The target is a YbaY family lipoprotein from Bradyrhizobium, possibly a single domain of it.

Target sequence: MEITGTLRVTDRGEVGALRGIVRLEDVTLADARSRVIATGPIVLQQGEDEGRFSISIPDDIERRAQYILSARLEGEHLQTGRACVFGTVVAYPWQPHDPPQDHLIVARRWTRQSN

Starting antibody Fv, numbered sequentially along each chain: VH: QVQLQQSGAELVKPGASVKLSCKASGYTSTDLIMYWVKQRPGQGLEWIGEIFVEEGDTNFNEKFKSKATLTVDKSSSTAYMQLSSLTSEDSAVYYCTRLGRKMYWGQGTLVTVSA VL: DIQMTQSPASLSVSVGETVTITCRASENIINLVAWYQQKQGKSPQLLVYASSRLQDGVPSRFSGSGSGTQYSLKINSLQSEDFGSYYCQHMFTLPWTFGGGTKLEIK

Predicted complex (target, then binder):
Amino acid sequence: MEITGTLRVTDRGEVGALRGIVRLEDVTLADARSRVIATGPIVLQQGEDEGRFSISIPDDIERRAQYILSARLEGEHLQTGRACVFGTVVAYPWQPHDPPQDHLIVARRWTRQSN
Amino acid sequence: QVQLQQSGAELVKPGASVKLSCKASGYTSTDLIMYWVKQRPGQGLEWIGEIFVEEGDTNFNEKFKSKATLTVDKSSSTAYMQLSSLTSEDSAVYYCTRLGRKMYWGQGTLVTVSA
Amino acid sequence: DIQMTQSPASLSVSVGETVTITCRASENIINLVAWYQQKQGKSPQLLVYASSRLQDGVPSRFSGSGSGTQYSLKINSLQSEDFGSYYCQHMFTLPWTFGGGTKLEIK
């Protein structure tokens, strides 16, 4: 089965194309590193604030686990060439028995623009 | 279970500075933001600014950019907010909030600015 | 900055009644709204995120809804433990501003 949706980036600024991944993570154990269950690629061309993603999910996924969607993207500042990182900063919970829906997740800039 | 323990109440004079602390105990995860919220008595909540715990990068509400300084000491799992040039308008309860896989709030620190 | 206009500012209601609190954003915030409950002397607690998703452990009598610029928190069949203050917050562009709050008094 698939998880589909839109990744929207805010605070884009003068950054070129963004490339990265959207992840489904098992976060059941709050005191442990999450486990990445599945990923999908995400690309936003220069000037695009949104991109579509799709993640293929194993049919035998554990129904009692707690999951979140997350994303991390990288690009370069158009004028300086410095690396810029964008990513999700809030949890986007997902459950295997949720009704089918198109998800919306938002990534923000993690790295400073002027540093 | 993560808990955020904030430093104790402060009574300070106008023009002084104060440094508030927010210690995470229990388990912590990577890729977290700590952000700070101001609440004046009988009034609403204001978002002050944020710090990315691992990278140390900050973003501020423009209203507070010259008022607040955010730092983190990763070895002690403690975030700090320094408030400078205090006035009576700075008298409030200040909360720290940690975002990651879950949201956690500190218990608040009362700051009273009195001549 | 995006402004969040919350109403009503206060409300006095009886146990068992249904309450709706609203927030209007000054621009489209694409469902990136959280709702908080704050009881006297305590820090805020998350009730709803992403406009309509209920935080784990929150009673099903709470629900969130809305889109675009208009969002609501609904409390069905109020319980005595529901008194306190309620806040919305958008989590779209920085700063992540809050609504002015609603004080809910139970009689």

All structures and outcomes here come from computation, so better and worse refer to predictions, never to measured affinities.

Carrying heavy-chain Asp31 to Glu and light-chain Phe92 to Tyr, the first design is predicted to bind far more strongly than the starting antibody. Phe92 rests against the target's Arg8 and Thr10. Tyr92 keeps Thr10, adds Val106 and hydrogen-bonds to Arg8, a plausible benefit of giving the ring a hydroxyl. Position 31 makes no stable contact either way, although neighboring Leu32 gains the target's Val89. The mutations share the credit, and this design becomes the current lead.

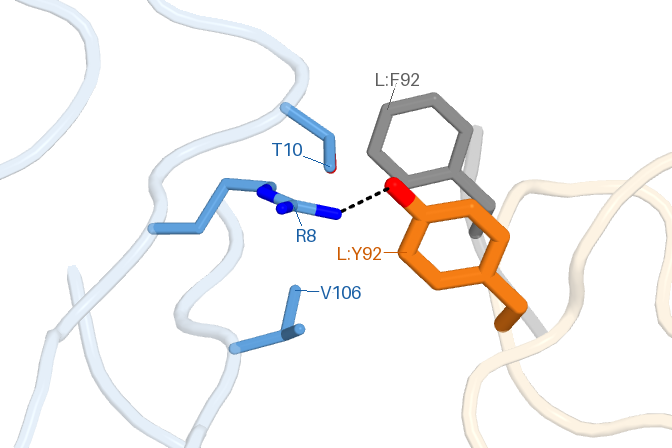
Light-chain Phe92 to Tyr, with the old side chain gray, the new one orange and target Arg8, Thr10 and Val106 blue. The close-ups each come from a single predicted structure, whose polar contacts are dashed; the description keeps to bonds found in a majority of the models.

Given heavy-chain Leu32 to Ile and Phe52 to Gln, predicted binding drops sharply. Both original side chains lie against the target's Val89 and Trp110. Ile32 holds neither, and polar Gln52 keeps only Trp110. Some light-chain contacts form and others break, but the likeliest cost is the lost cover over this hydrophobic patch.

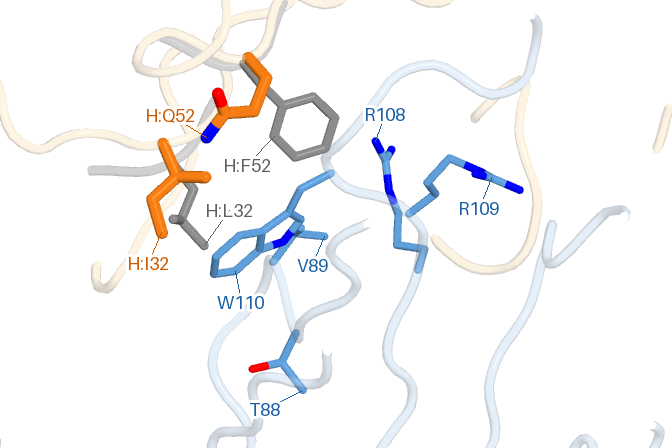
Heavy-chain Leu32 to Ile and Phe52 to Gln, near target Val89, Arg108 and Trp110.

Introduced together, light-chain Leu32 to Trp and Arg53 to His greatly impair modelled binding. In the current lead, Leu32 touches the target's Tyr92, while Arg53 lies on Pro93 and forms a salt bridge with Asp98. The variant cannot be placed reliably on the target, so crowding by the large indole is only a guess.

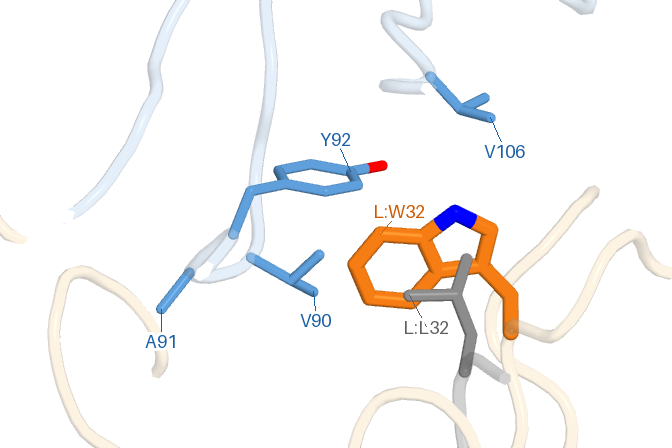
Light-chain Leu32 to Trp, near target Val90, Tyr92 and Val106.

The design with heavy-chain Ile33 to Phe and light-chain Met91 to Leu is judged a better binder in the model. Ile33 only grazes the target's Arg108, whereas Phe33 covers Val89 and Trp110, apparently taking over packing that heavy-chain Leu32 and Phe52 give up. Leu91 preserves methionine's contact with the target's Val90, and heavy-chain Glu31 now reaches Trp110 and forms a salt bridge with Arg72. Both mutations enter the current lead.

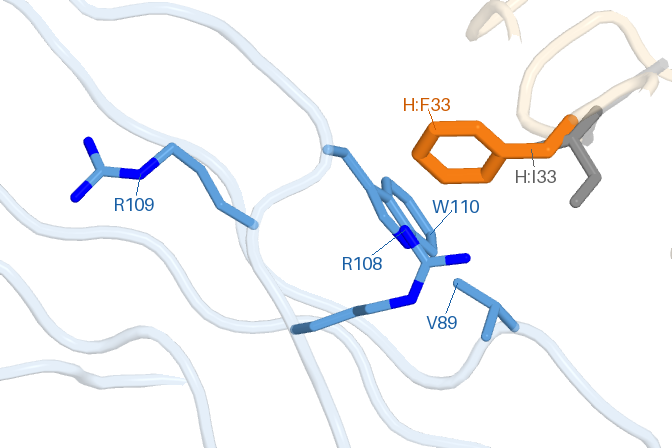
Heavy-chain Ile33 to Phe, near target Val89, Arg108 and Trp110.

With heavy-chain Glu55 to Ile and Gly100 to Tyr, the antibody is probably a weaker binder than the current lead. Ile55 sits more firmly on the target's Thr111 than glutamate does. Gly100 skims the target's Val89, Val90 and Ala91, yet Tyr100 finds no lasting partner. The contacts do not clearly explain the decline.

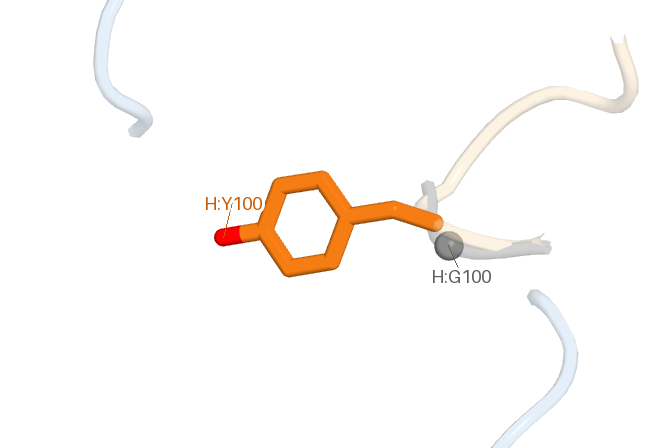
Heavy-chain Gly100 to Tyr, with no target residue close enough to draw.

After heavy-chain Phe33 to Tyr and light-chain Tyr49 to Gly, computed binding falls steeply. No dependable complex emerges. Glycine removes the ring that rests on the target's Pro93, and Tyr33 may push a hydroxyl into the nonpolar contact with Val89 and Trp110. Either could be responsible.

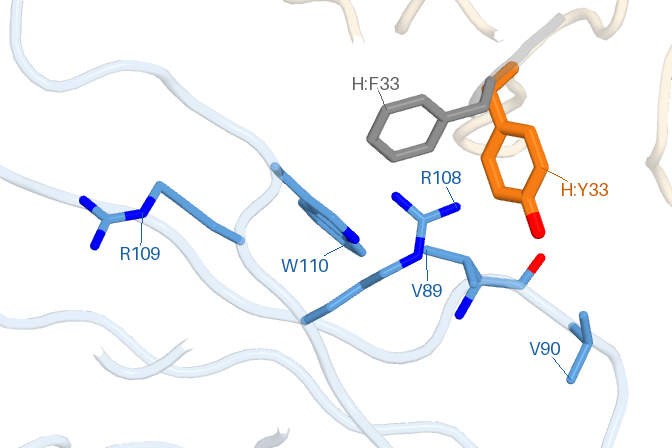
Heavy-chain Phe33 to Tyr, overlaid on the earlier design's pose near target Val89 and Trp110.

Combining heavy-chain Phe52 to Thr with light-chain Leu32 to Val is predicted to weaken binding severely. Both side chains shorten: Thr52 scarcely reaches the target's Trp110, and Val32 scarcely reaches its Tyr92. The salt bridge from heavy-chain Glu31 to the target's Arg72 also disappears. As with Gln52, removing the ring accompanies a large decline.

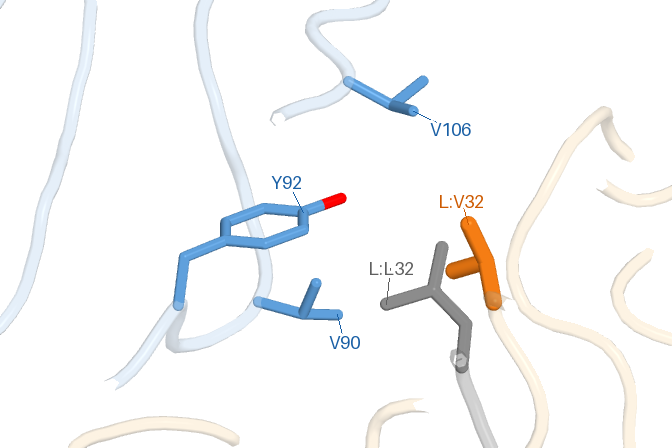
Light-chain Leu32 to Val, near target Val90, Tyr92 and Val106.

The design with light-chain Leu32 to Lys and Leu94 to Tyr is rated a much worse binder by prediction. The leucines pack against the target's Tyr92 and Arg108, respectively, but the variant's position is too uncertain to assign contacts. Lys32 would bring charge into largely nonpolar surroundings, and Tyr94 may be too bulky.

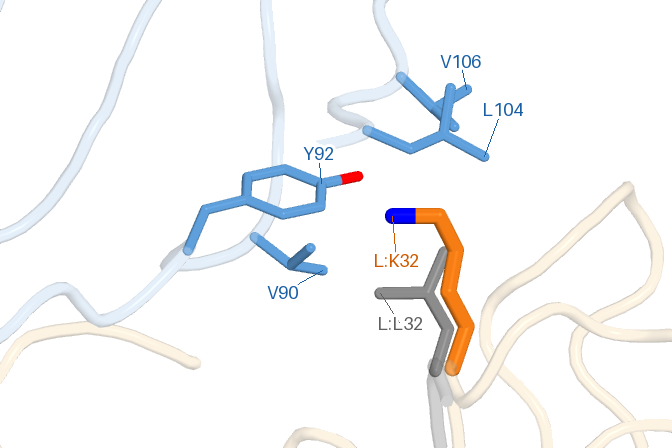
Light-chain Leu32 to Lys, overlaid on the earlier design's pose near target Val90, Tyr92 and Val106.

Carrying heavy-chain Arg101 to Leu and light-chain Leu91 to Arg, the antibody is expected to bind far more weakly. Arg101 lies along the target's Val27 and Ile68 and hydrogen-bonds to Ser34, while Leu91 meets Val90. The variant has no trustworthy binding geometry. Burying a charge beside the target's Val90 could be costly, as could losing the hydrogen bond.

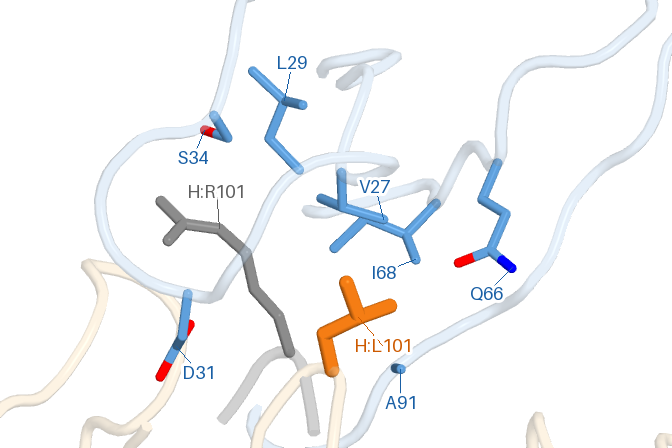
Heavy-chain Arg101 to Leu, overlaid on the earlier design's pose near target Val27, Ser34 and Ile68.

Given light-chain Arg53 to His and Thr93 to Asn, modelled binding drops. His53 stays on the target's Pro93 but loses the salt bridge to Asp98, and Asn93 gives up threonine's contact with the target's Thr10. Since His53 permits a defined complex here, Trp32 becomes the likelier culprit in their earlier pairing.

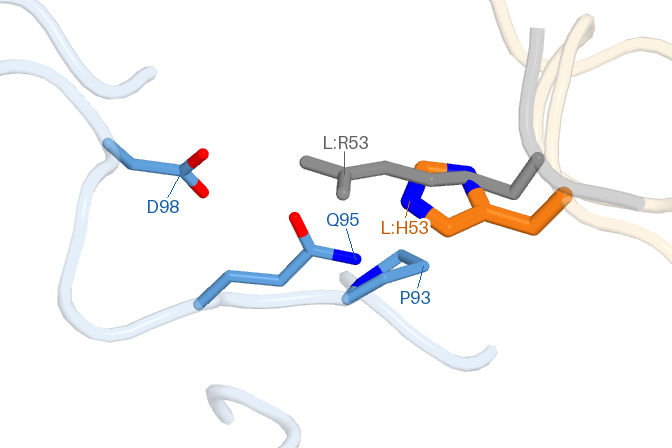
Light-chain Arg53 to His, near target Pro93, Gln95 and Asp98.

When introduced into the current lead, heavy-chain Thr28 to Val and light-chain Leu94 to Ile impair predicted binding. Val28 loses threonine's faint touch on the target's Asp31 and Arg33, while Ile94 still meets Arg108. Heavy-chain Arg101 trades packing on the target's Ser34 for a hydrogen bond to the Leu29 backbone. These small shifts offer no clear explanation.

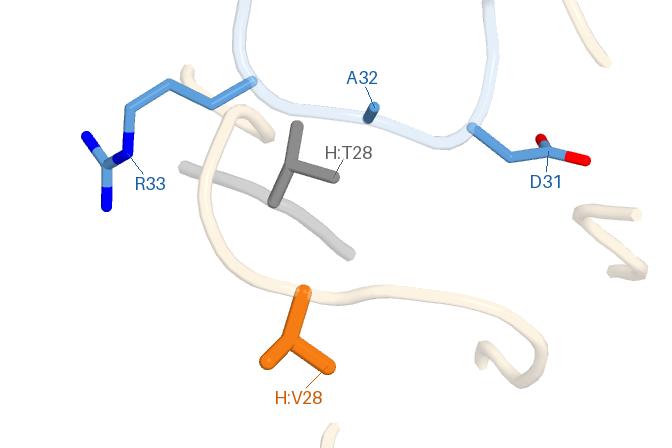
Heavy-chain Thr28 to Val, near target Asp31, Ala32 and Arg33.

The design with heavy-chain Arg101 to His and light-chain Arg53 to His is computed to bind better. Both histidines do less than the arginines: His101 keeps the target's Val27 but releases Ser34 and Ile68, and His53 keeps Pro93 without Asp98. The gains lie elsewhere, as heavy-chain Tyr27 settles on the target's Ala32 and Arg33 and the heavy-chain Val2 backbone hydrogen-bonds to its Asp31. Perhaps a smaller residue at 101 lets this target loop approach. Both mutations join the current lead.

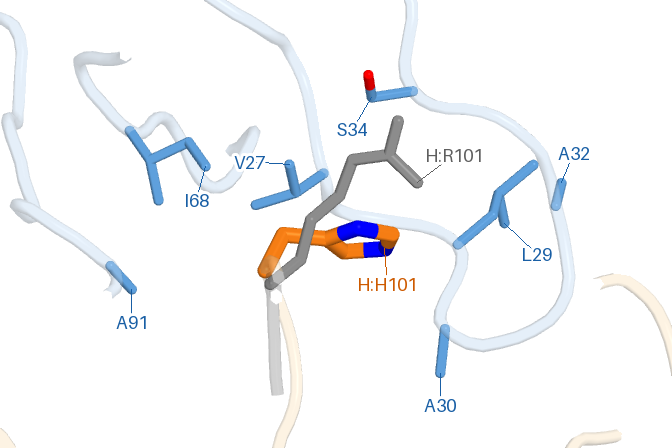
Heavy-chain Arg101 to His, near target Val27, Ala32, Ser34 and Ile68.

With heavy-chain Phe33 to Pro and Lys102 to Ile, the antibody is probably a much weaker binder. Pro33 retains the target's Val89 but loses Trp110. Ile102 still touches the target's Ala30, but lacks lysine's hydrogen bonds to Gln66 and the Val27 backbone. Heavy-chain Asp57 also loosens its hold on the target's Arg112, so the damage appears widespread.

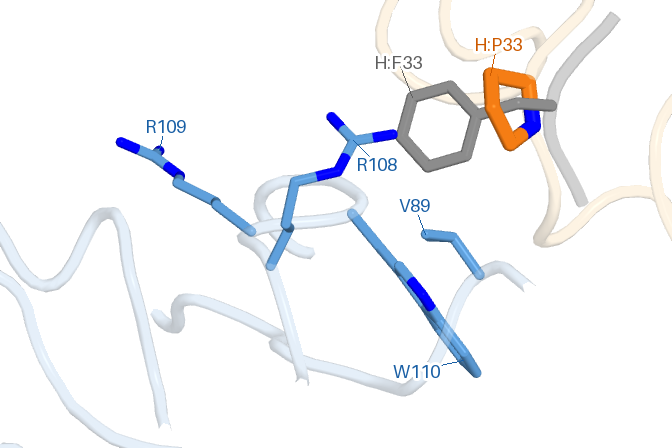
Heavy-chain Phe33 to Pro, near target Val89, Arg108 and Trp110.

After light-chain Leu32 to Phe and Leu94 to Tyr, predicted binding falls sharply. Rings replace the leucines that meet the target's Tyr92 and Arg108, and no reliable complex forms. Larger, smaller and charged residues at light-chain 32 have all fared badly, suggesting a close fit for leucine, though each came with another mutation.

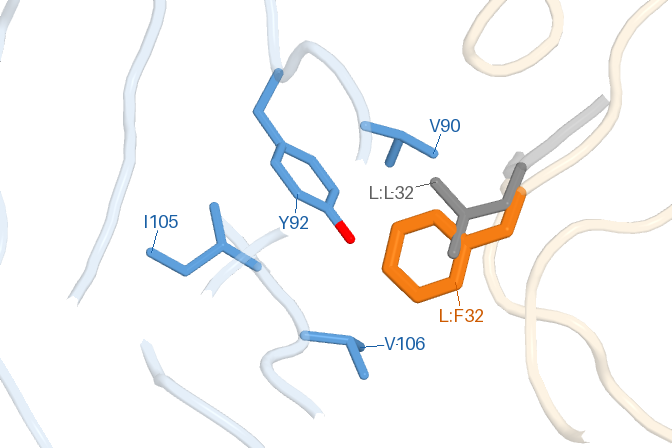
Light-chain Leu32 to Phe, near target Val90, Tyr92 and Val106.

Together, heavy-chain Gly100 to Tyr and His101 to Met impair modelled binding. Met101 keeps the target's Val27, while Tyr100 merely brushes Glu25, Ser70 and Val89, adding little over glycine. Farther away, heavy-chain Asp57 loses its salt bridge with the target's Arg112. Both designs containing Tyr100 decline, hinting that this loop prefers glycine.

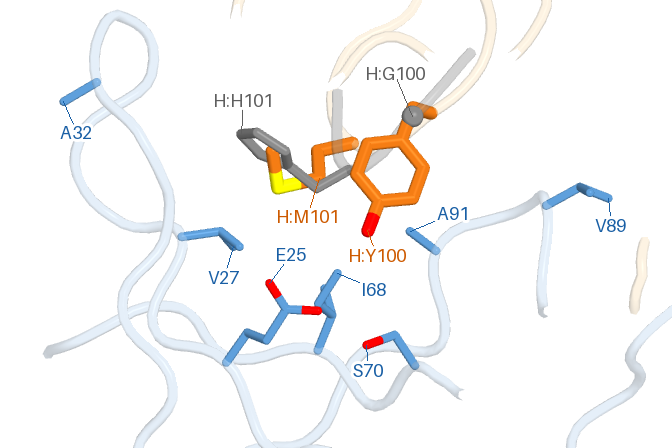
Heavy-chain Gly100 to Tyr and His101 to Met, near target Glu25, Val27 and Val89.

The best design overall carries heavy-chain Glu31, Phe33 and His101 with light-chain His53, Leu91 and Tyr92. It has a confidently modelled interface and is predicted to bind far better than the starting antibody.

Final sequence: VH: QVQLQQSGAELVKPGASVKLSCKASGYTSTELFMYWVKQRPGQGLEWIGEIFVEEGDTNFNEKFKSKATLTVDKSSSTAYMQLSSLTSEDSAVYYCTRLGHKMYWGQGTLVTVSA VL: DIQMTQSPASLSVSVGETVTITCRASENIINLVAWYQQKQGKSPQLLVYASSHLQDGVPSRFSGSGSGTQYSLKINSLQSEDFGSYYCQHLYTLPWTFGGGTKLEIK

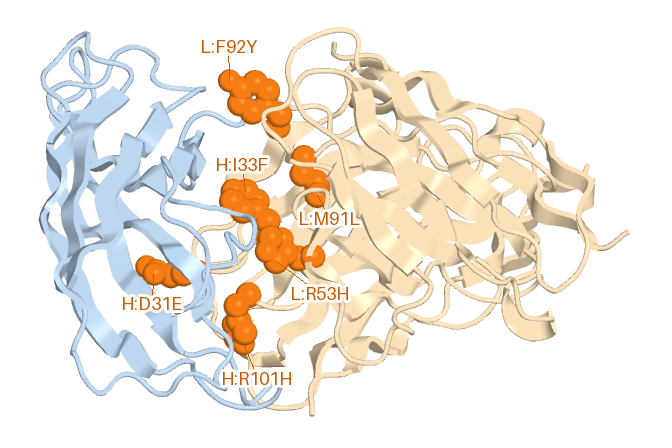
The final complex, with the target pale blue, the binder pale orange and side chains that differ from the start as orange spheres.

The predictions favor aromatic cover over the target's Val89 and Trp110, supplied by heavy-chain Phe33 and Phe52 and light-chain Trp96. They favor acidic partners for the target's arginines: heavy-chain Glu31 for Arg72, Glu50 for Arg108 and Asp57 for Arg112. The target's loop from Val27 to Arg33 suits heavy-chain His101 and the hydrogen-bonding Tyr27 and Lys102.

On the light chain, the preferred side chains are leucines at 32, 91 and 94, Tyr49 on the target's Pro93, Tyr92 bonding to its Arg8, and Thr93 on its Thr10. The salt bridge to the target's Asp98 appears dispensable. Although paired mutations leave individual effects uncertain, the predictions argue against removing the heavy-chain rings at 33 and 52, enlarging heavy-chain Gly100, resizing light-chain Leu32 or Leu94, and placing positive charge beside the target's Val90.